# Fitting a nanobody to a Microcystis carrier domain

How does a binder cover a greasy patch that has charges along its edge? On this carrier domain-containing protein from Microcystis, a largely helical site sets tryptophans and leucines among glutamates, an aspartate and a lysine. Burying the nonpolar groups is favorable, but polar groups buried with them need partners to replace water.

The target sequence is: MTPQDPYRIKLNDLIREGISDPAIVLTADLHLEEDLGIDSLDKWELLARIEKEFNISLGWESLQKVDTVRSLYDIVSDALNNL

The starting nanobody is: QVQLVESGGGLVQAGDSLRLSCAASGRIDDNWLMAWFRQAPGKEREFVAAIIWGGGFTYYADSVRGRFTISKDNAKNTVNLRMNSLKSEDTAIYYCAARKDGTFLSVRRPEAYDYWGQGTQVTVSS

Predicted starting complex, target first:
């Protein structure tokens, strides 16, 4: 499935910046911490970059929801739809 | 209006532990971010740790991660900073700060915080 949504392309770029292993293929089912090594500090920084890139405000509760790459897609999609 | 008062500072030796407390007078809601900053002589105020009042998620500066723990006490309306394995470079005036709402982007920036305490001195001798 090709990424048809412009926000997913940019979001994948932001996620990729946090990955230490360049060989990992980014897929929606991967867990940010366990599969990609993005810990709680990195999640906070990632959400900050997302807010800046998309000019949106994510709620503090986003930290509870962030688990997989798909959860980030969902969080960002929801925030963009509420603009 | 919120007023913040820090306590618990003092003179300790390297390797010691110390616990700072920040008492808030006024309403702290779930959408508040509470933080500790510190300022050493001749340096700019630097971020130490933050806690989101709702849910209790924490965030730490790299220099203190693993040694310091920020926590909150809803019943006492306080934010605490437990400092273990203190080093001479931890010597500073420690400030409690707060803001209503905010972004993840601004957590480290002192300019983003609306309320500040008077500070409490921590001095770590080697």
């Amino acid at each position: 499935m090709t990424p048809q949504d412009p926000y997913r392309i940019k979001l994948n770029d932001l996620i990729r910046e946090g990955i230490s292993d360049p060989a990992i293929v980014l897929t929606a089912d991967l867990h940010l911490e366990e599969d990609l090594g993005i810990d709680s500090l990195d999640k906070w920084e990632l959400l900050a970059r997302i807010e800046k890139e998309f000019n949106i405000s994510l709620g503090w509760e986003s930290l509870q929801k962030v688990d997989t790459v798909r959860s980030l897609y969902d969080i960002v999609s929801d925030a963009l739809n509420n603009l | 209006q919120v007023q913040l008062v820090e306590s618990g500072g003092g003179l300790v030796q390297a390797g010691d532990s110390l616990r700072l407390s920040c008492a808030a007078s006024g309403r702290i809601d779930d959408n508040w971010l509470m933080a500790w900053f510190r300022q050493a002589p001749g340096k700019e105020r630097e971020f130490v740790a933050a806690i989101i009042w709702g849910g209790g998620f924490t965030y730490y500066a790299d220099s203190v991660r693993g040694r310091f723990t920020i926590s909150k006490d809803n019943a006492k309306n306080t934010v605490n900073l437990r400092m273990n394995s203190l080093k001479s470079e931890d010597t500073a005036i420690y400030y409690c700060a707060a803001r209503k709402d905010g972004t993840f982007l601004s957590v480290r920036r002192p300019e983003a915080y609306d309320y500040w305490g008077q500070g409490t001195q921590v001095t770590v001798s080697s």

Numbering is sequential along each chain, not by an antibody scheme. All structures and binding effects here are computed, not measured.

Initially, binder F104 in CDR3 lies between the target's W44 and W60. Binder L33 and I52 add nonpolar packing, while Y59 and R108 engage target E45. Each variant is made from, and compared with, the best design so far, called the template.

## 1. F104I, L105V and V107L

With F104I, L105V and V107L, the binder's predicted affinity falls. In the template, these CDR3 residues cover much of the site, including target W44, A48, K52 and W60. The variant has no reliable pose. Losing the broad phenylalanine ring is a plausible cause, although the mutations cannot be separated.

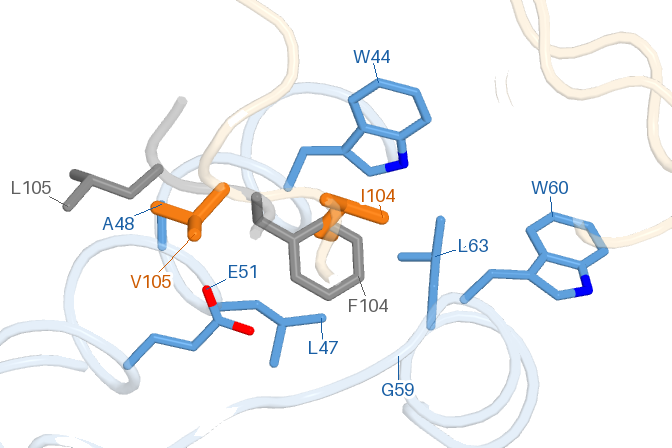
F104I and L105V near target W44, E51 and W60, with old side chains gray, new ones orange and target residues blue. Dashes in these pictures mark polar contacts in a single prediction; the text follows the consensus of the predictions, so the two can differ.

## 2. N31Y, I52L and D101E

N31Y, I52L and D101E together seem to diminish modelled affinity. Binder I52, in CDR2, packs against both target tryptophans, while N31 and D101 only graze W60. No convincing complex emerges to show which change matters.

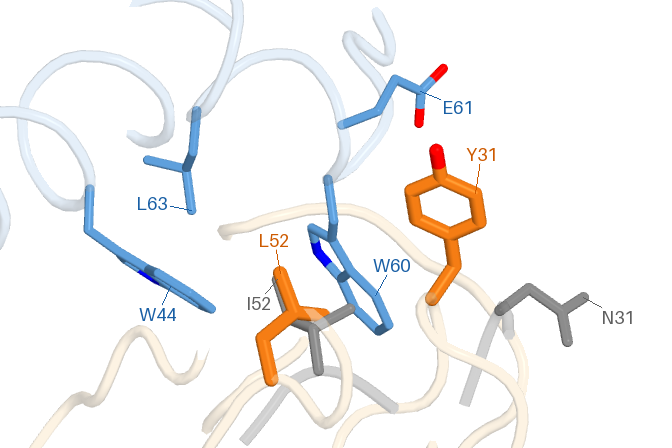
I52L and N31Y with target W44, W60, E61 and L63.

## 3. N31Y, G102L and T103Y

The binder is altered by N31Y, G102L and T103Y, and its predicted grip loosens. All the original residues are small and skim target W60. Enlarging them together may crowd that edge, but the variant's placement is too uncertain to tell.

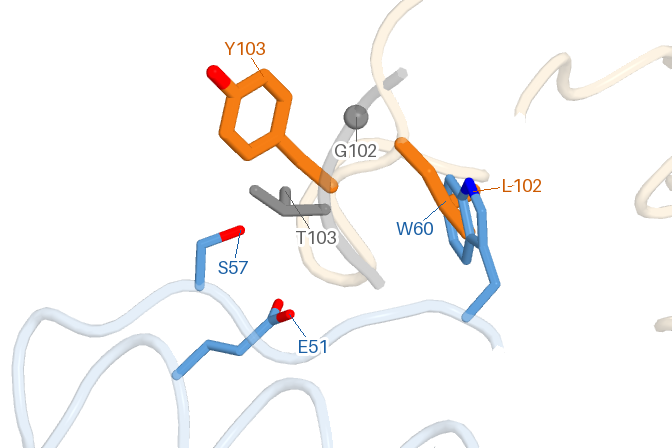
G102L and T103Y laid onto the template's pose, beside target E51, S57 and W60.

## 4. L33V

Through L33V alone, computed affinity drops. This CDR1 leucine rests on target W60, and the variant loses a dependable pose. Valine is also nonpolar, but it is shorter and may not reach the indole ring.

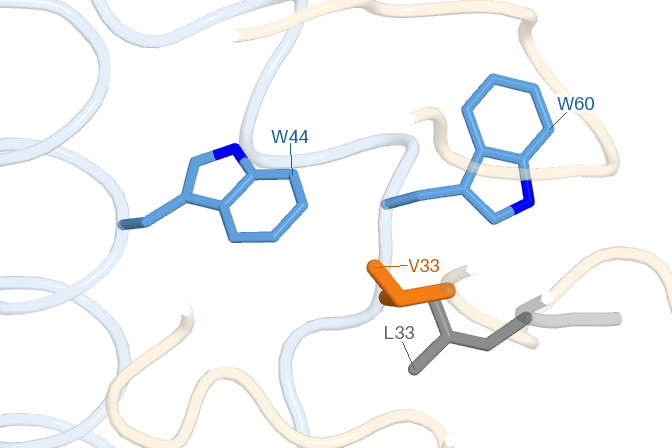
L33V beside target W44 and W60.

## 5. T103H

T103H appears to reduce predicted affinity. The CDR3 threonine only brushes target E51 and W60, yet with histidine the binder cannot be placed confidently. Such light contacts do not explain the loss.

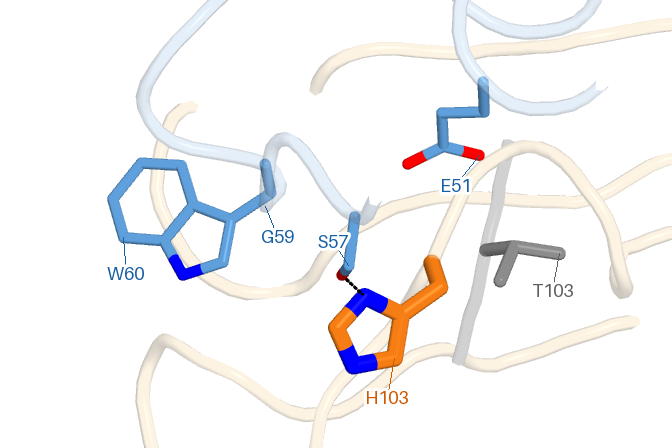
T103H with target E51, S57, G59 and W60.

## 6. T58P

The binder receives T58P, and its modelled grip stays about the same. Threonine in this CDR2 position scarcely meets target W44, whereas the proline variant makes a backbone hydrogen bond to it. A new bond need not bring a net gain, and the template is unchanged.

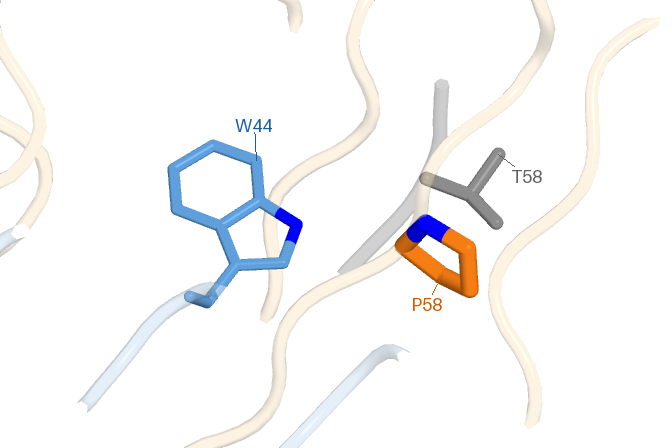
T58P next to target W44.

## 7. T58A, G102Y and D114G

With T58A, G102Y and D114G, predicted affinity holds steady. Binder A58 grazes target L41 and W44, and position 114 remains without a lasting contact. Binder Y102 packs on target W60, which glycine only skimmed. A large ring can evidently fit here, but the combination is not kept.

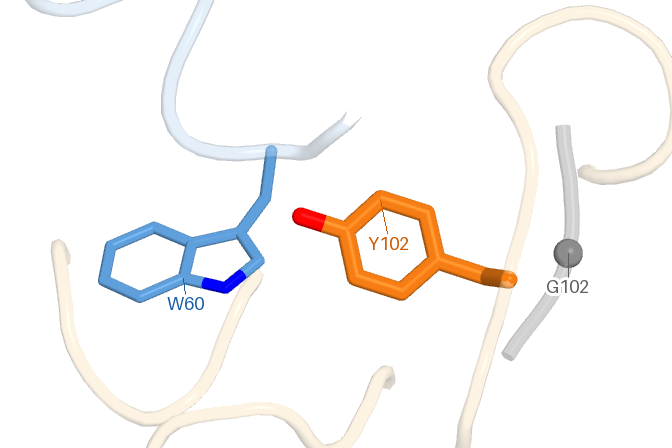
G102Y beside target W60.

## 8. F57L

F57L seems to weaken computed binding. The CDR2 phenylalanine lies against target L63 and Q64, and leucine yields no trustworthy pose. Since both are hydrophobic, the ring's breadth or flatness probably matters.

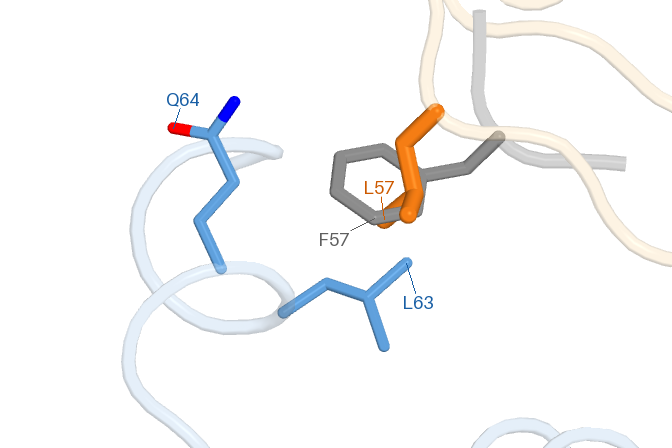
F57L near target L63 and Q64.

## 9. I52L, T58P and F104Y

The binder is altered by I52L, T58P and F104Y, and its predicted grip tightens. Binder Y104 keeps the phenylalanine's packing and, though the backbone bond to target W44 is lost, adds hydrogen bonds to the backbone of target G59, W60 and L63. Its hydroxyl thus finds the partners a buried polar group needs.

Binder L52 trades target W44 for L63 while keeping W60, and P58 again bonds to W44 through the backbone. Elsewhere, binder G54 gains a backbone bond to target Q64, and F57 reaches target S40 and K43. The tyrosine is an attractive explanation, but it is not tested alone. All three mutations enter the template.

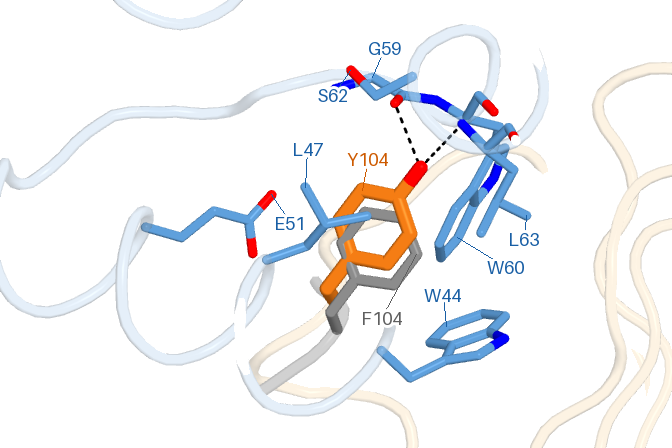
F104Y among target W44, L47, E51, G59, W60, S62 and L63.

## 10. F57R

Through F57R, predicted affinity falls sharply. The template's ring packs on target S40, K43, W44 and L63, while arginine gives no credible complex. Charge near K43 may hurt, but leucine's earlier result suggests that losing the ring is itself costly.

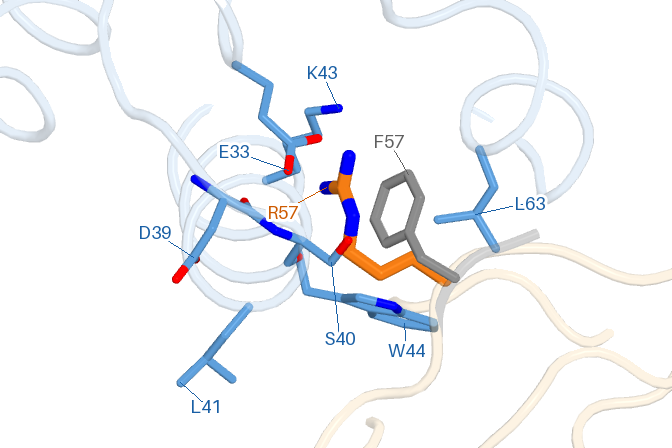
F57R laid onto the template's pose, near target S40, K43, W44 and L63.

## 11. G54Q, D101Y and T103F

G54Q, D101Y and T103F seem to diminish modelled affinity greatly. Binder G54 and D101 make backbone hydrogen bonds to target Q64 and W60, respectively, and T103 sits lightly nearby. The variant has no settled pose. Bulkier side chains might distort these loops, though no single mutation can be blamed.

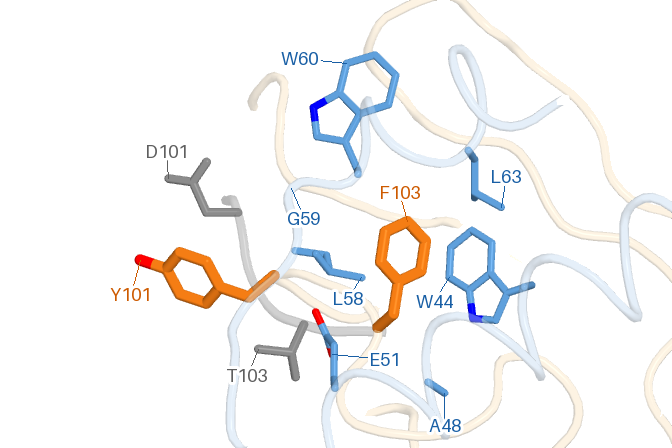
T103F and D101Y with target W44, E51, G59 and W60.

## 12. Y59R

The binder takes Y59R, and its computed grip loosens markedly. This CDR2 tyrosine both covers target L41 and W44 and hydrogen-bonds to E45. Arginine could in principle pair with the glutamate, but no reliable pose results, perhaps because it replaces the ring's packing poorly.

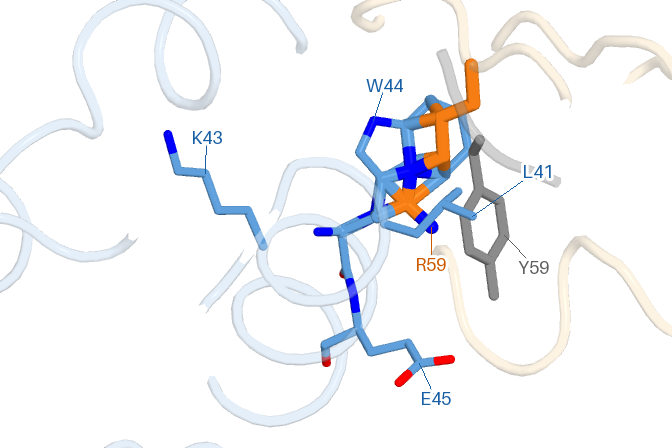
Y59R beside target L41, K43, W44 and E45.

## 13. N31R

With N31R, predicted affinity rises. In CDR1, arginine keeps the asparagine's backbone hydrogen bond to target W60. Binder F57 shifts from target S40 and K43 to Q64, and binder G54 loses its bond to Q64. These contacts do not explain the gain, although positive charge may suit an acidic target. R31 joins the template.

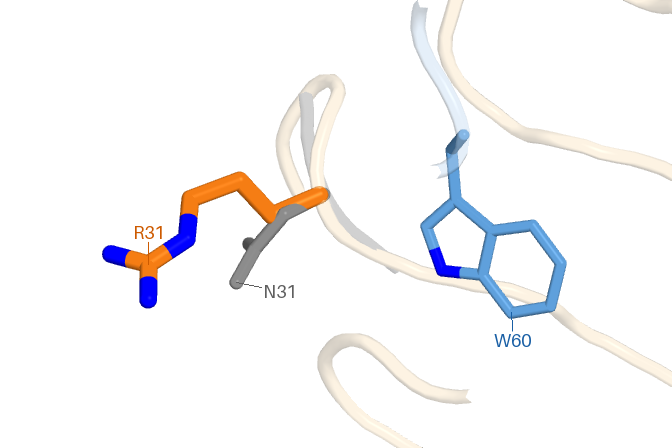
N31R next to target W60.

## 14. L33Y, G54S and Y104P

L33Y, G54S and Y104P appear to cut modelled affinity severely. Binder L33 packs on target W60, G54 grazes Q64, and Y104 fills the center of the site. No dependable pose survives. Proline removes both ring and hydroxyl and constrains the backbone, making it a likely but unproven cause.

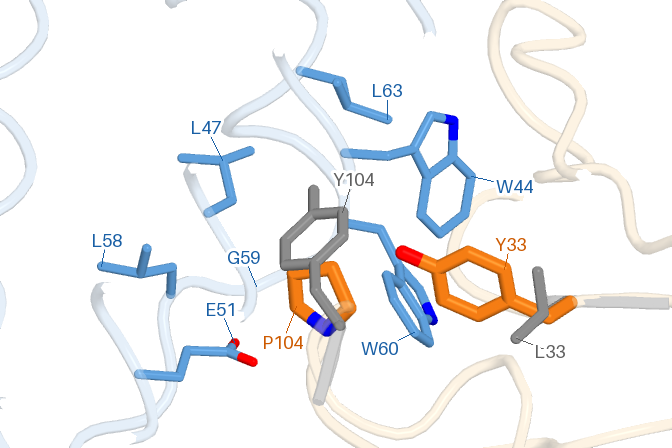
Y104P and L33Y laid onto the template's pose, with target W44, E51, W60 and L63.

## 15. R99V

The binder is altered by R99V, and its predicted grip strengthens. The CDR3 arginine hardly reaches target W60, and valine makes no steady target contact. The benefit may be indirect, perhaps through the shape of the loop. V99 is carried forward.

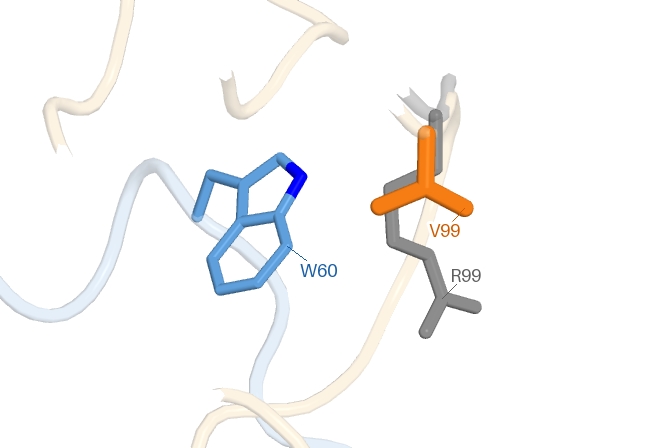
R99V near target W60.

## 16. G102R

Through G102R, computed affinity drops steeply. The glycine skims target S57 and W60, and arginine leaves the binder without a convincing placement. Tyrosine fitted here in an earlier template, so size alone is an unlikely explanation. A flexible, charged side chain may suit this spot less well.

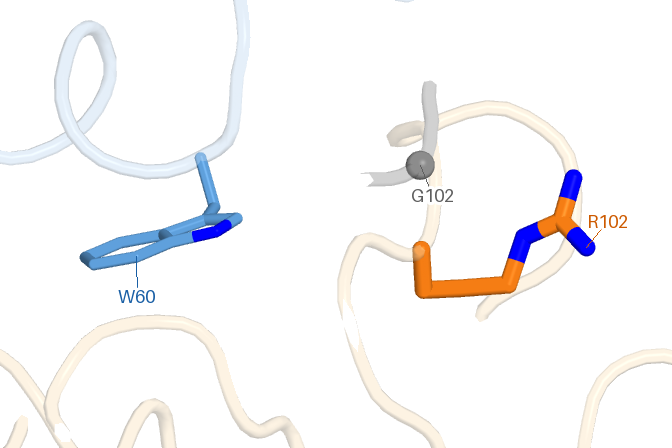
G102R beside target W60.

## 17. L33K

L33K seems to diminish predicted affinity greatly. Leucine packs on both target tryptophans, whereas lysine forms a salt bridge with target E45 in a shifted pose. Binder F57 gains packing on W44, but R31, Y104 and V107 lose their contacts with target W60. The ion pair apparently cannot repay that loss.

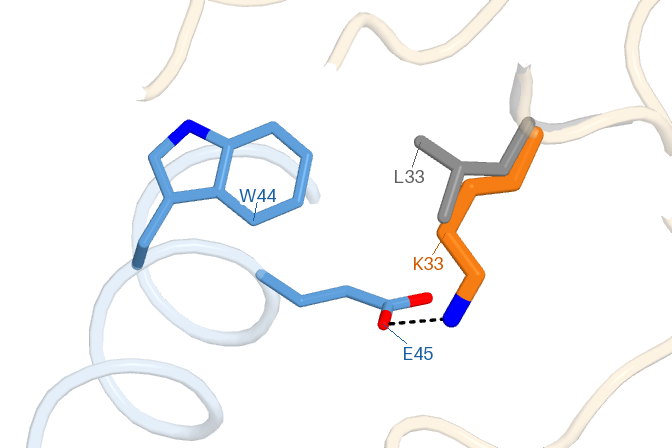
L33K with target W44 and E45, the old binder laid onto the new pose.

## 18. D30E, Y104D and L105Y

The binder receives D30E, Y104D and L105Y, and its modelled grip becomes far weaker. Binder D30 only brushes target W60, while L105 packs on target K52 and makes a backbone bond to E51. The variant's pose is unresolved. Aspartate at 104 would put negative charge in a nonpolar pocket beside E51, a plausible penalty, though not an isolated one.

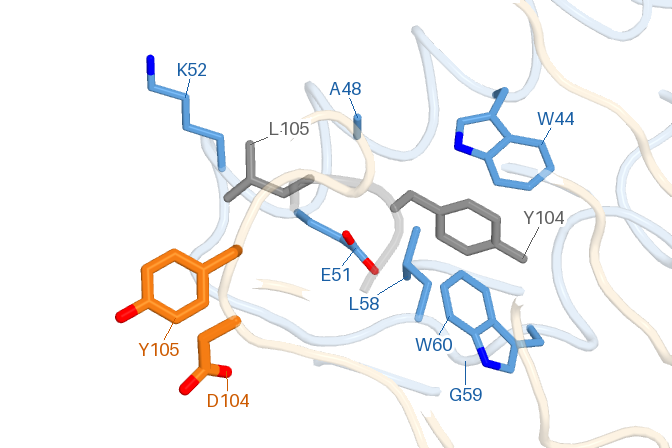
Y104D and L105Y laid onto the template's pose, among target W44, E51, K52 and W60.

## 19. L52W, G102V and V107Y

With L52W, G102V and V107Y, predicted affinity falls a long way. Binder L52 and V107 already pack against both target tryptophans, and G102 borders W60. No confident complex forms, possibly because the larger side chains together overfill the space.

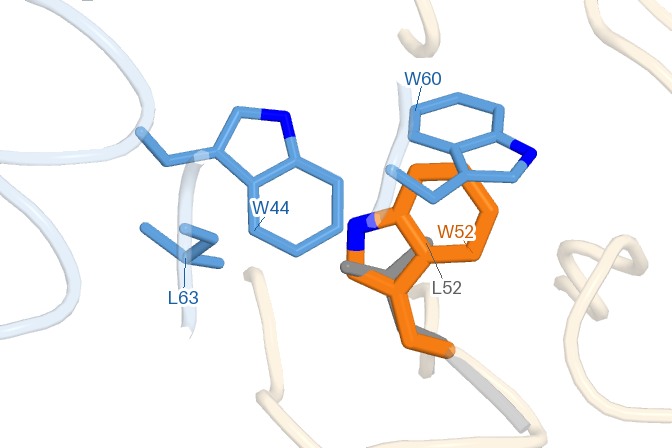
L52W laid onto the template's pose, with target W44, W60 and L63.

## What this target wants from a binder

The best design is variant 15, carrying N31R, I52L, T58P, R99V and F104Y. It is predicted to bind far better than the start, with moderate confidence in its interface.

Its sequence is: QVQLVESGGGLVQAGDSLRLSCAASGRIDDRWLMAWFRQAPGKEREFVAAILWGGGFPYYADSVRGRFTISKDNAKNTVNLRMNSLKSEDTAIYYCAAVKDGTYLSVRRPEAYDYWGQGTQVTVSS

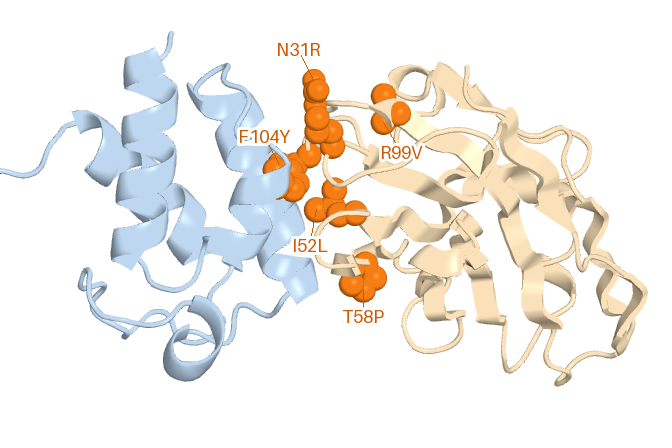
The final complex, with the target pale blue, the binder pale orange and side chains that differ from the start as orange spheres.

The predictions favor an aromatic ring at binder position 104, between target W44 and W60, with tyrosine also able to bond to the target's backbone. Around it, they favor moderately sized aliphatic side chains at binder L33, L52 and V107 against the tryptophans, and L105 against target K52. Rings are preferred at binder F57, on target L63 and Q64, and Y59, on target L41, W44 and E45.

Charge fits at the rim, where binder R65 pairs with target D39 and binder R108 with target E45. Binder R31 and V99 are also favored, for reasons the contacts leave open.

The predictions argue against shortening binder L33, removing the ring at 57, 59 or 104, or enlarging T103. They also disfavor positive charge at binder positions 33, 57, 59 and 102, even where it buys a salt bridge, as at 33.